# A helical minibinder for an AB hydrolase-1 domain protein

A tryptophan on a target loop is the landmark of this site, with an arginine close by and a second tryptophan on a helix rich in hydrophobic residues. The target is an AB hydrolase-1 domain-containing protein from Gammaproteobacteria, and the binder is a 75-residue helical miniprotein. All structures and effects described here come from computation, not from experiment.

Target sequence: MSDHVILLHGLWMRGFALAMLHRRLAEAGFQVDRFDYLSVAATQQRILDKLQARMLALGADGEPVHLVGHSLGGLLALRACVGAELPSGRVVCLGSPLKGSAAARNFSAWGRGGEVLLGHNRELLEQGFERWTGAREVGVIAGCTPLGLGAVLGHLDGQHDGTVAVEETRLAGLTAHCVVEANHTGLLFSADVARRAGLFLRDGHFPVE

Starting binder: NEVDPDLMDEMAMLMKRLGDADDNDDNDEIIRIIERAIEVLRKLIRSTSNRFFRFLFIMALENMEEELAERRARQ

Predicted complex (target, then binder):
Amino acid sequence: MSDHVILLHGLWMRGFALAMLHRRLAEAGFQVDRFDYLSVAATQQRILDKLQARMLALGADGEPVHLVGHSLGGLLALRACVGAELPSGRVVCLGSPLKGSAAARNFSAWGRGGEVLLGHNRELLEQGFERWTGAREVGVIAGCTPLGLGAVLGHLDGQHDGTVAVEETRLAGLTAHCVVEANHTGLLFSADVARRAGLFLRDGHFPVE
Amino acid sequence: NEVDPDLMDEMAMLMKRLGDADDNDDNDEIIRIIERAIEVLRKLIRSTSNRFFRFLFIMALENMEEELAERRARQ
Repeated sequence: MSDHVILLHGLWMRGFALAMLHRRLAEAGFQVDRFDYLSVAATQQRILDKLQARMLALGADGEPVHLVGHSLGGLLALRACVGAELPSGRVVCLGSPLKGSAAARNFSAWGRGGEVLLGHNRELLEQGFERWTGAREVGVIAGCTPLGLGAVLGHLDGQHDGTVAVEETRLAGLTAHCVVEANHTGLLFSADVARRAGLFLRDGHFPVE
Repeated sequence: NEVDPDLMDEMAMLMKRLGDADDNDDNDEIIRIIERAIEVLRKLIRSTSNRFFRFLFIMALENMEEELAERRARQ
């Protein structure tokens, strides 16, 4: 099977952070592409246009084009798939605050922090989605290790990955949701996450262990 | 211990200009803007004593340095 997978990084991350996930999904038999974008400076519409164009190019022969998005990348992946004629495929979101992020709201309240640190995706990070109504099956992998930047700017209720609460990753209309032992950035380096993501992209469910 | 407001104003302006340059696919302009943003971020890191804000600026600096290296490699 030569399914395509596009990897989307989160805010202020890129490059080698996706390299391990890229390699692991390639070893699982996917044709993996990393989608570079300016997470703060680029307008959301430009990001979405470029992503949709890449999906159409990769899926021109009718092959599935899957998306795996970390944090902001998962939100953008879902927004790109709403209301567009695109190749078939599934979406995996890694630690994405699909209901909106308390951390993002706190950054936005901080002087010019929203402009400098969140940029044009500020509203998406703060608000997320009400529910998922798109056609693609969506799986979510949330981290529960509370190491990292922490909840310094705001309270993260319940389990969290140090940046995003597990409850912020839940959304009505998702196909599957699982929680793993990883902090926010650690989701990208976890062999377990890569394995679970690959299985969902192929089968539409996470393994029962 | 507060963040320097003039440096933050400059960063906000640079990020807006970076978005405009990206809209135009102007790689040379993107490189110039990122080079300046790196300089401003280094100043923010040095002038900010709050560990939380310094950490955010360090993350942004590392991201900008990676972006710059990648963009220069395209030339």

At the start, the binder's first helix runs past the target's Arg112, Val116, Val40, Ala41 and Arg46. Its third helix covers the target's Phe107, Trp110, Leu149 and Trp12, and reaches Arg14. Each mutant is compared with the reference, the best design up to that point, and every substitution is in the binder.

## Around the target's Trp12 and Val116

The first mutant has valine in place of Ala12, isoleucine in place of Ala60 and arginine in place of Glu70, and is predicted to bind more weakly. It cannot be placed reliably on the target, so only the old contacts offer clues. Branched side chains may crowd the target's Val116 and Trp12, while arginine would put a like charge where Glu70 pairs with the target's Arg14.

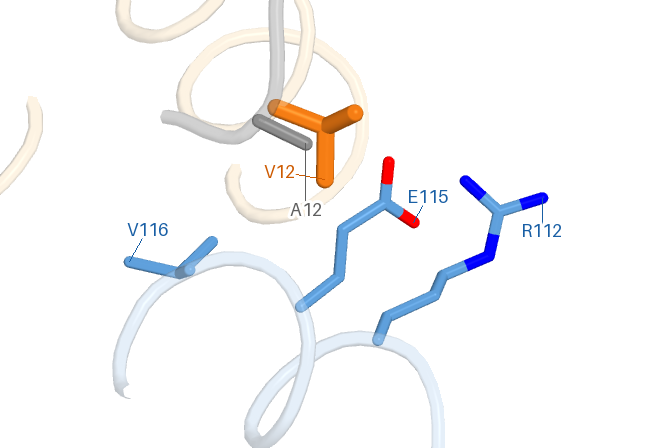
Valine in place of Ala12 near the target's Arg112, Glu115 and Val116, with the old side chain gray, the new one orange and target residues blue. These views use one predicted model apiece and draw its polar contacts as dashes; the text counts only contacts that most of the models share.

Arginine in place of Asp22, methionine in place of Phe53 and phenylalanine in place of Asn63 are together computed to be unfavorable. Again the binding mode is uncertain. The substitutions reverse a charge paired with the target's Arg46, remove a ring from its Trp110 and add bulk beside its Trp12, and any of these could be responsible.

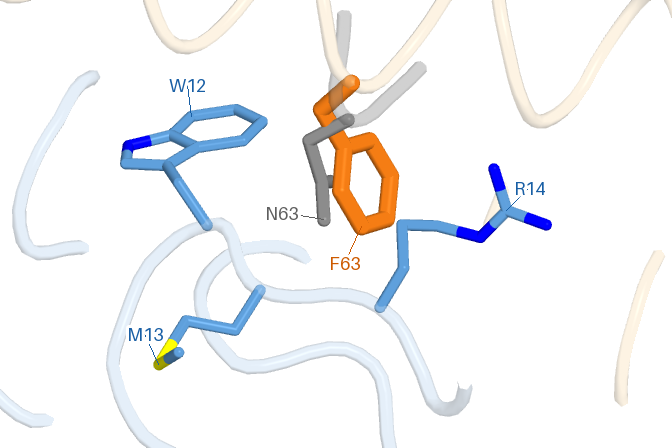
Phenylalanine in place of Asn63, beside the target's Trp12, Met13 and Arg14.

With alanine in place of Val3, glycine in place of Ala12 and tyrosine in place of Met64, predicted binding is about the same, and the reference stays. Position 3 has no lasting contact in either form, and position 12 only grazes the target. Tyrosine meets the target's Trp12 as methionine does.

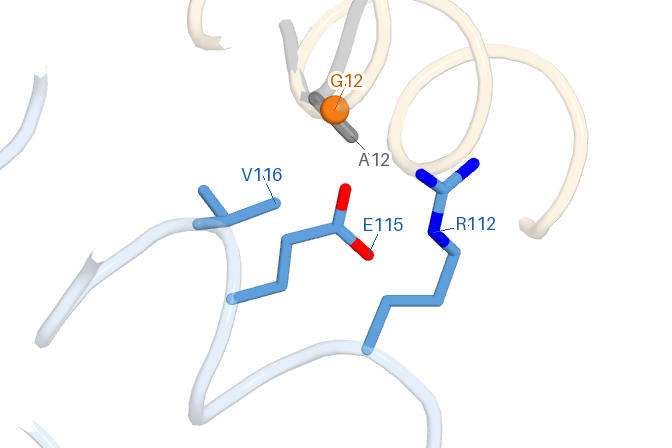
Glycine in place of Ala12, near the target's Arg112, Glu115 and Val116.

## The hydrophobic face and the helix behind it

Histidine in place of Phe55, valine in place of Leu56 and glycine in place of Glu66 are computed to be neutral overall and are not kept. Positions 55 and 56 both leave the target's Leu149, and the shorter valine retains only Phe107. Compensation may come from the binder's Phe57, which now reaches the target's Leu117, and from a backbone hydrogen bond between Gly66 and the target's Arg14.

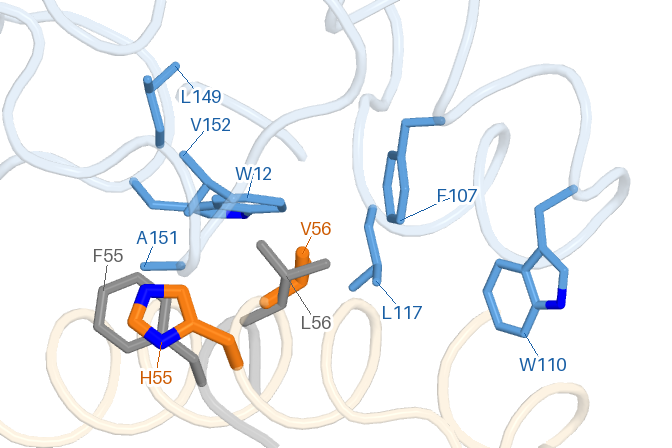
Valine in place of Leu56 and histidine in place of Phe55, with target residues including Phe107, Leu117 and Leu149.

A mutant with histidine in place of Asn50, alanine in place of Phe52 and glutamine in place of Glu67 is predicted to bind more tightly, and becomes the reference. Phe52's contacts with the target's Phe107, Leu149, Val152 and Leu153 disappear, as do the salt bridges from positions 67 and 70 to its Arg14. Instead, His50 and Ala52 lie against the target's Trp110, while the binder's Phe53, Phe57 and Met59 gain the target's Gly113, Leu117 and Trp12, respectively. The third helix seems to settle differently, though no single substitution can take the credit.

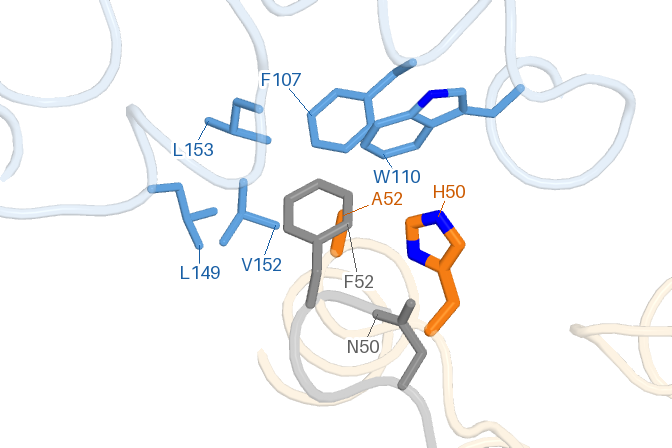
Alanine in place of Phe52 and histidine in place of Asn50, with the target's Phe107, Trp110, Leu149, Val152 and Leu153.

Glutamine in place of Leu44, alone, is computed to be strongly favorable and is carried forward. Neither side chain makes a lasting target contact from this position on the second helix. The binder's Phe53 gains the target's Gly114, while the first helix loses some contact with the target's Val116, Leu38 and Arg46. These shifts do not explain so large an effect, which may act through the binder's own fold.

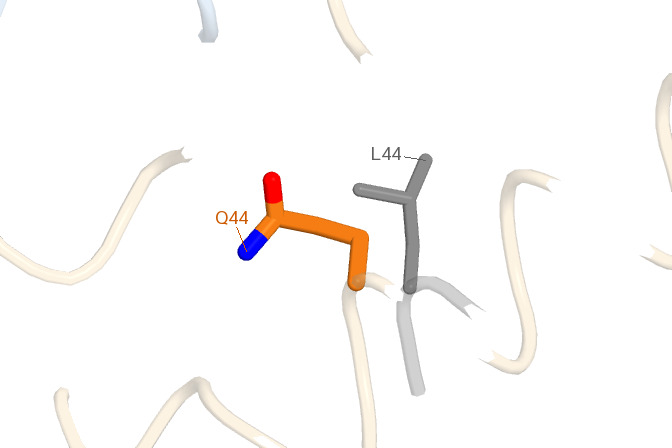
Glutamine in place of Leu44, with no target residue near enough to be drawn.

## Contacts along the first and third helices

Phenylalanine in place of Met15, glutamate in place of Phe55 and proline in place of Asn63 give a mutant predicted to bind much more weakly. No dependable complex emerges. In the reference, Met15 rests on the target's Val40 and Ala41, Phe55 covers its Leu149, and Asn63 hydrogen-bonds to its Met13 backbone. Proline cannot donate that bond and tends to break helices, and glutamate is a poor partner for leucine.

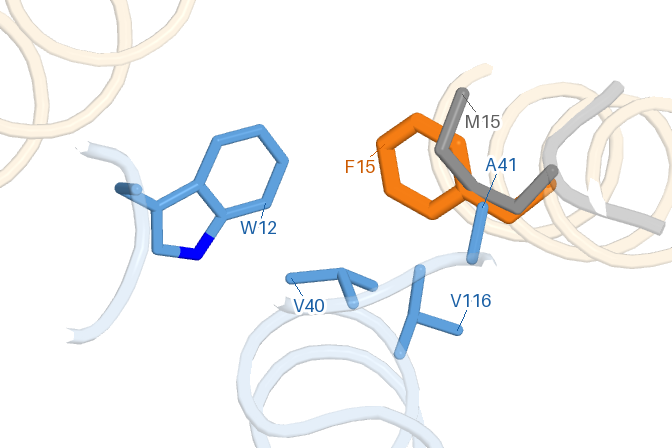
Phenylalanine in place of Met15, among the target's Trp12, Val40, Ala41 and Val116.

Asparagine in place of Phe53, with nothing else changed, is computed to be strongly unfavorable. The phenyl ring spans the target's Phe107, Trp110, Gly113 and Gly114, whereas asparagine only brushes Trp110. Glycines leave helix backbone exposed, and a broad ring probably covers that surface in a way a short polar group cannot.

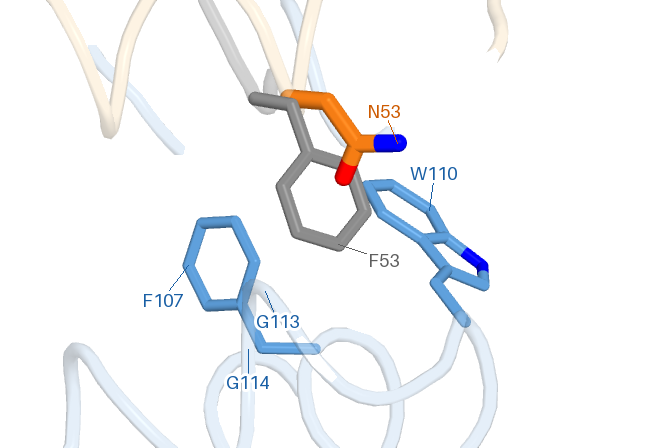
Asparagine in place of Phe53, facing the target's Phe107, Trp110, Gly113 and Gly114.

The mutant with histidine in place of Asp22, arginine in place of Phe55 and tyrosine in place of Leu56 is predicted to bind far more weakly. Histidine keeps the target's Leu38 but loses the salt bridge that Asp22 now makes with its Lys50. Arginine brings a charge against the target's Leu149, and tyrosine trades the target's Leu117 for Leu149. The binder's His50 and Ala52 also slip off the target's aromatic residues, perhaps because tyrosine props the helix away.

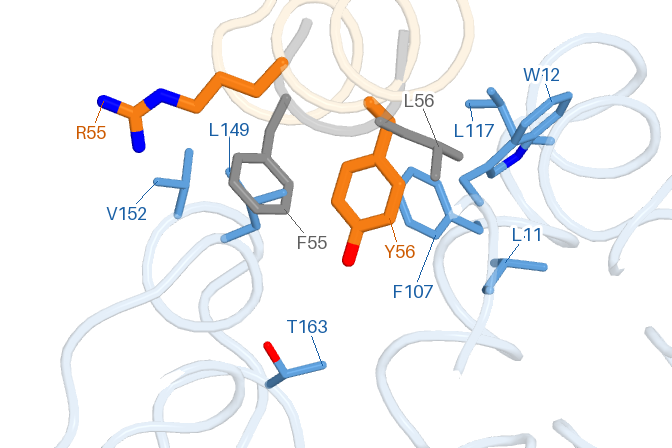
Tyrosine in place of Leu56 and arginine in place of Phe55, with target residues including Phe107, Leu117 and Leu149.

Combining phenylalanine in place of Met15, leucine in place of Asp22 and tyrosine in place of Leu56 is computed to be highly unfavorable. Phe15 reaches the target's Trp12 and Val116 and keeps Val40, but leaves Ala41. Leu22 gives up the target's Leu38 and Lys50. Tyr56 keeps leucine's partners, yet the binder's Ala52 again loses the target's Phe107. The larger rings may simply fit poorly, although the lost charge could matter as much.

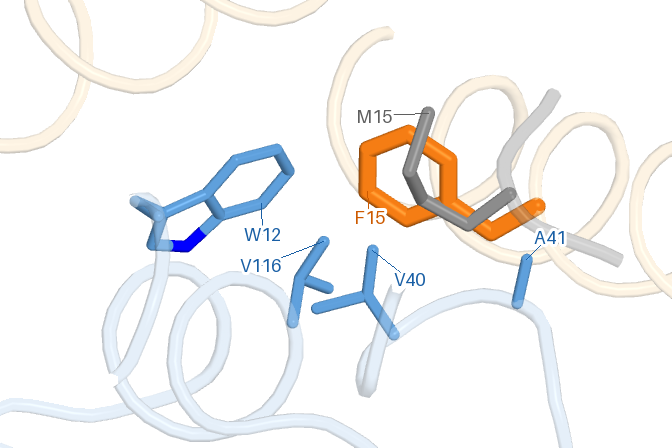
Phenylalanine in place of Met15, shown with the target's Trp12, Val40, Ala41 and Val116.

## From the target's Val116 to its Arg14

With leucine in place of Met11, proline in place of Arg51 and aspartate in place of Glu70, the binder is predicted to bind more tightly, and all three substitutions enter the reference. Leucine keeps the contact with the target's Val116. Aspartate forms a salt bridge with the target's Arg14, where glutamate no longer has a stable partner. Proline gives up the target's Val152 but may steady the start of the third helix. These possible benefits cannot be separated, and they come despite lost contacts at the binder's His50, Phe53 and Met64.

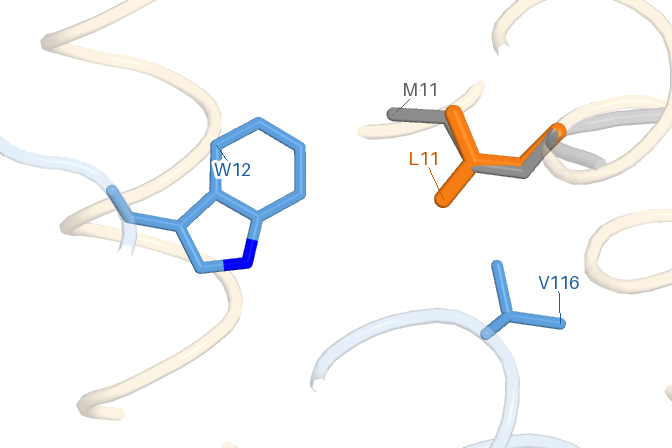
Leucine in place of Met11, near the target's Trp12 and Val116.

Lysine in place of Ala12, isoleucine in place of Asp22 and tryptophan in place of Phe57 are computed to be very unfavorable, and leave the binder's position unresolved. In the reference, Ala12 and Phe57 sit against the target's Val116 and Leu117, where larger groups may lack room. Isoleucine also cannot pair with the target's Lys50.

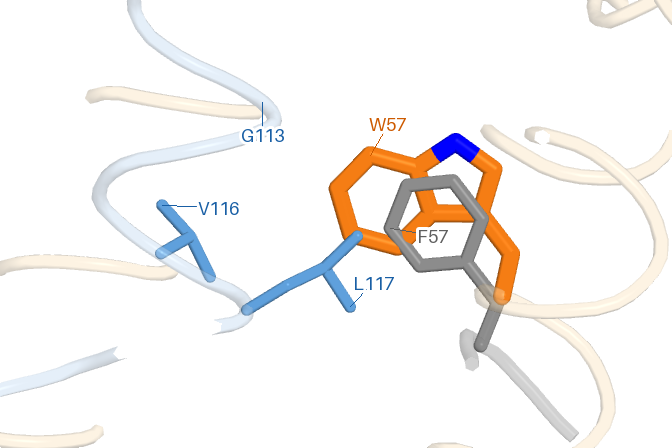
Tryptophan in place of Phe57, by the target's Gly113, Val116 and Leu117.

Weaker binding is predicted with tyrosine in place of Phe53, valine in place of Leu56 and leucine in place of Asp70. Tyrosine keeps the target's Phe107 and Trp110 and adds Gly113, while valine retains leucine's partners. The clearest loss is at the target's Arg14, which parts from binder positions 63, 67 and 70, though Glu66 moves in. Removing the salt bridge is a plausible cause, but it is not tested alone.

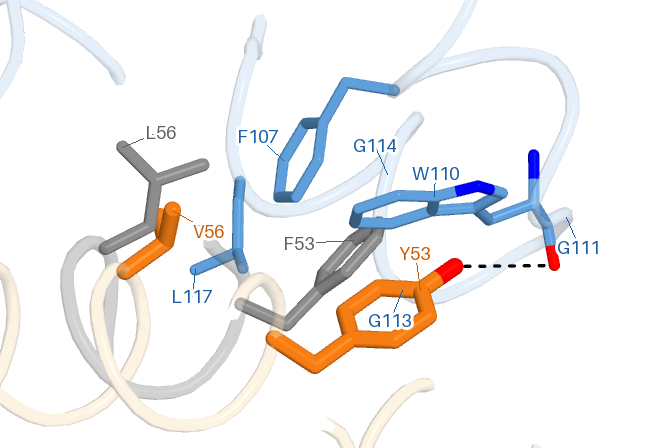
Tyrosine in place of Phe53 and valine in place of Leu56, with target residues including Phe107, Trp110, Gly113 and Leu117.

## The first helix

Isoleucine in place of Met8, glutamate in place of Asp9 and aspartate in place of Arg32 leave predicted binding essentially unchanged, so the reference stands. Isoleucine keeps the target's Arg112 and Gly113 and adds Val116, glutamate preserves the salt bridge to Arg112, and position 32 stays out of the interface. At the target's Trp110, the binder's His50 replaces its Glu2 and Val3.

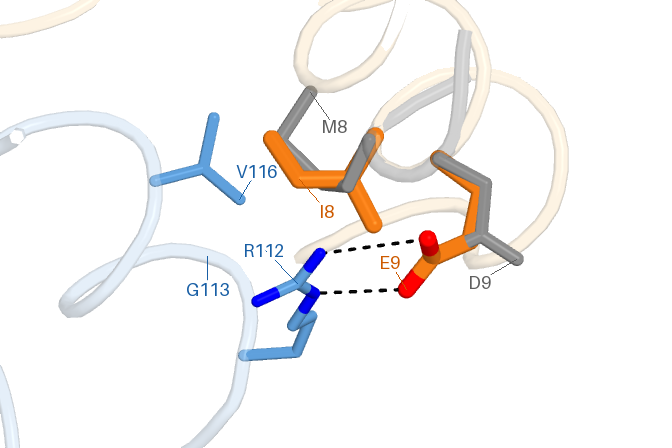
Isoleucine in place of Met8 and glutamate in place of Asp9, with the target's Arg112, Gly113 and Val116.

On its own, valine in place of Met15 is predicted to bind much more weakly. Valine still touches the target's Val40 and Ala41, and although the binder's Gln67 leaves the target's Arg14, other contacts appear, so the contacts alone do not account for the drop. A short, branched side chain may fill the space less well and is less suited to a helix.

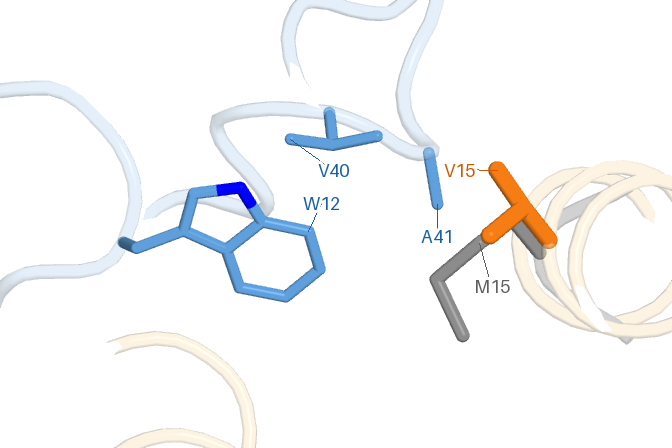
Valine in place of Met15, beside the target's Trp12, Val40 and Ala41.

## What the predictions favor

The best design carries Leu11, Gln44, His50, Pro51, Ala52, Gln67 and Asp70. Its interface is modelled with confidence, and it is predicted to bind much more tightly than the starting binder.

Final binder: NEVDPDLMDELAMLMKRLGDADDNDDNDEIIRIIERAIEVLRKQIRSTSHPAFRFLFIMALENMEEQLADRRARQ

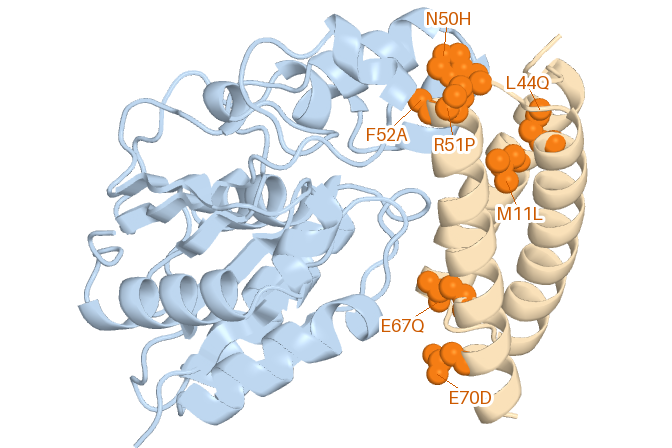
The final complex, with the target pale blue, the binder pale orange and side chains that differ from the start as orange spheres.

Single substitutions give the firmest guidance. The predictions favor an aromatic ring at binder position 53 against the target's Phe107 and Trp110, methionine at 15 over its Val40 and Ala41, and glutamine over leucine at 44, outside the interface.

The remaining preferences rest on combined substitutions and the modelled contacts. They point to a small residue at binder position 52, leucine at 56 and phenylalanine at 57 for the target's Phe107 and Leu117, and Asn63 to hydrogen-bond with the backbone of its Trp12 loop. Acidic residues at binder positions 9, 22, 23 and 70 complement the target's Arg112, Lys50, Arg46 and Arg14, respectively. Avoid a small polar residue at 53 and valine at 15. Be wary, too, of extra bulk at 12, 15 or 56, a charge at 55, and losing the acid at 22 or 70, since these appear only in mutants predicted to bind more weakly.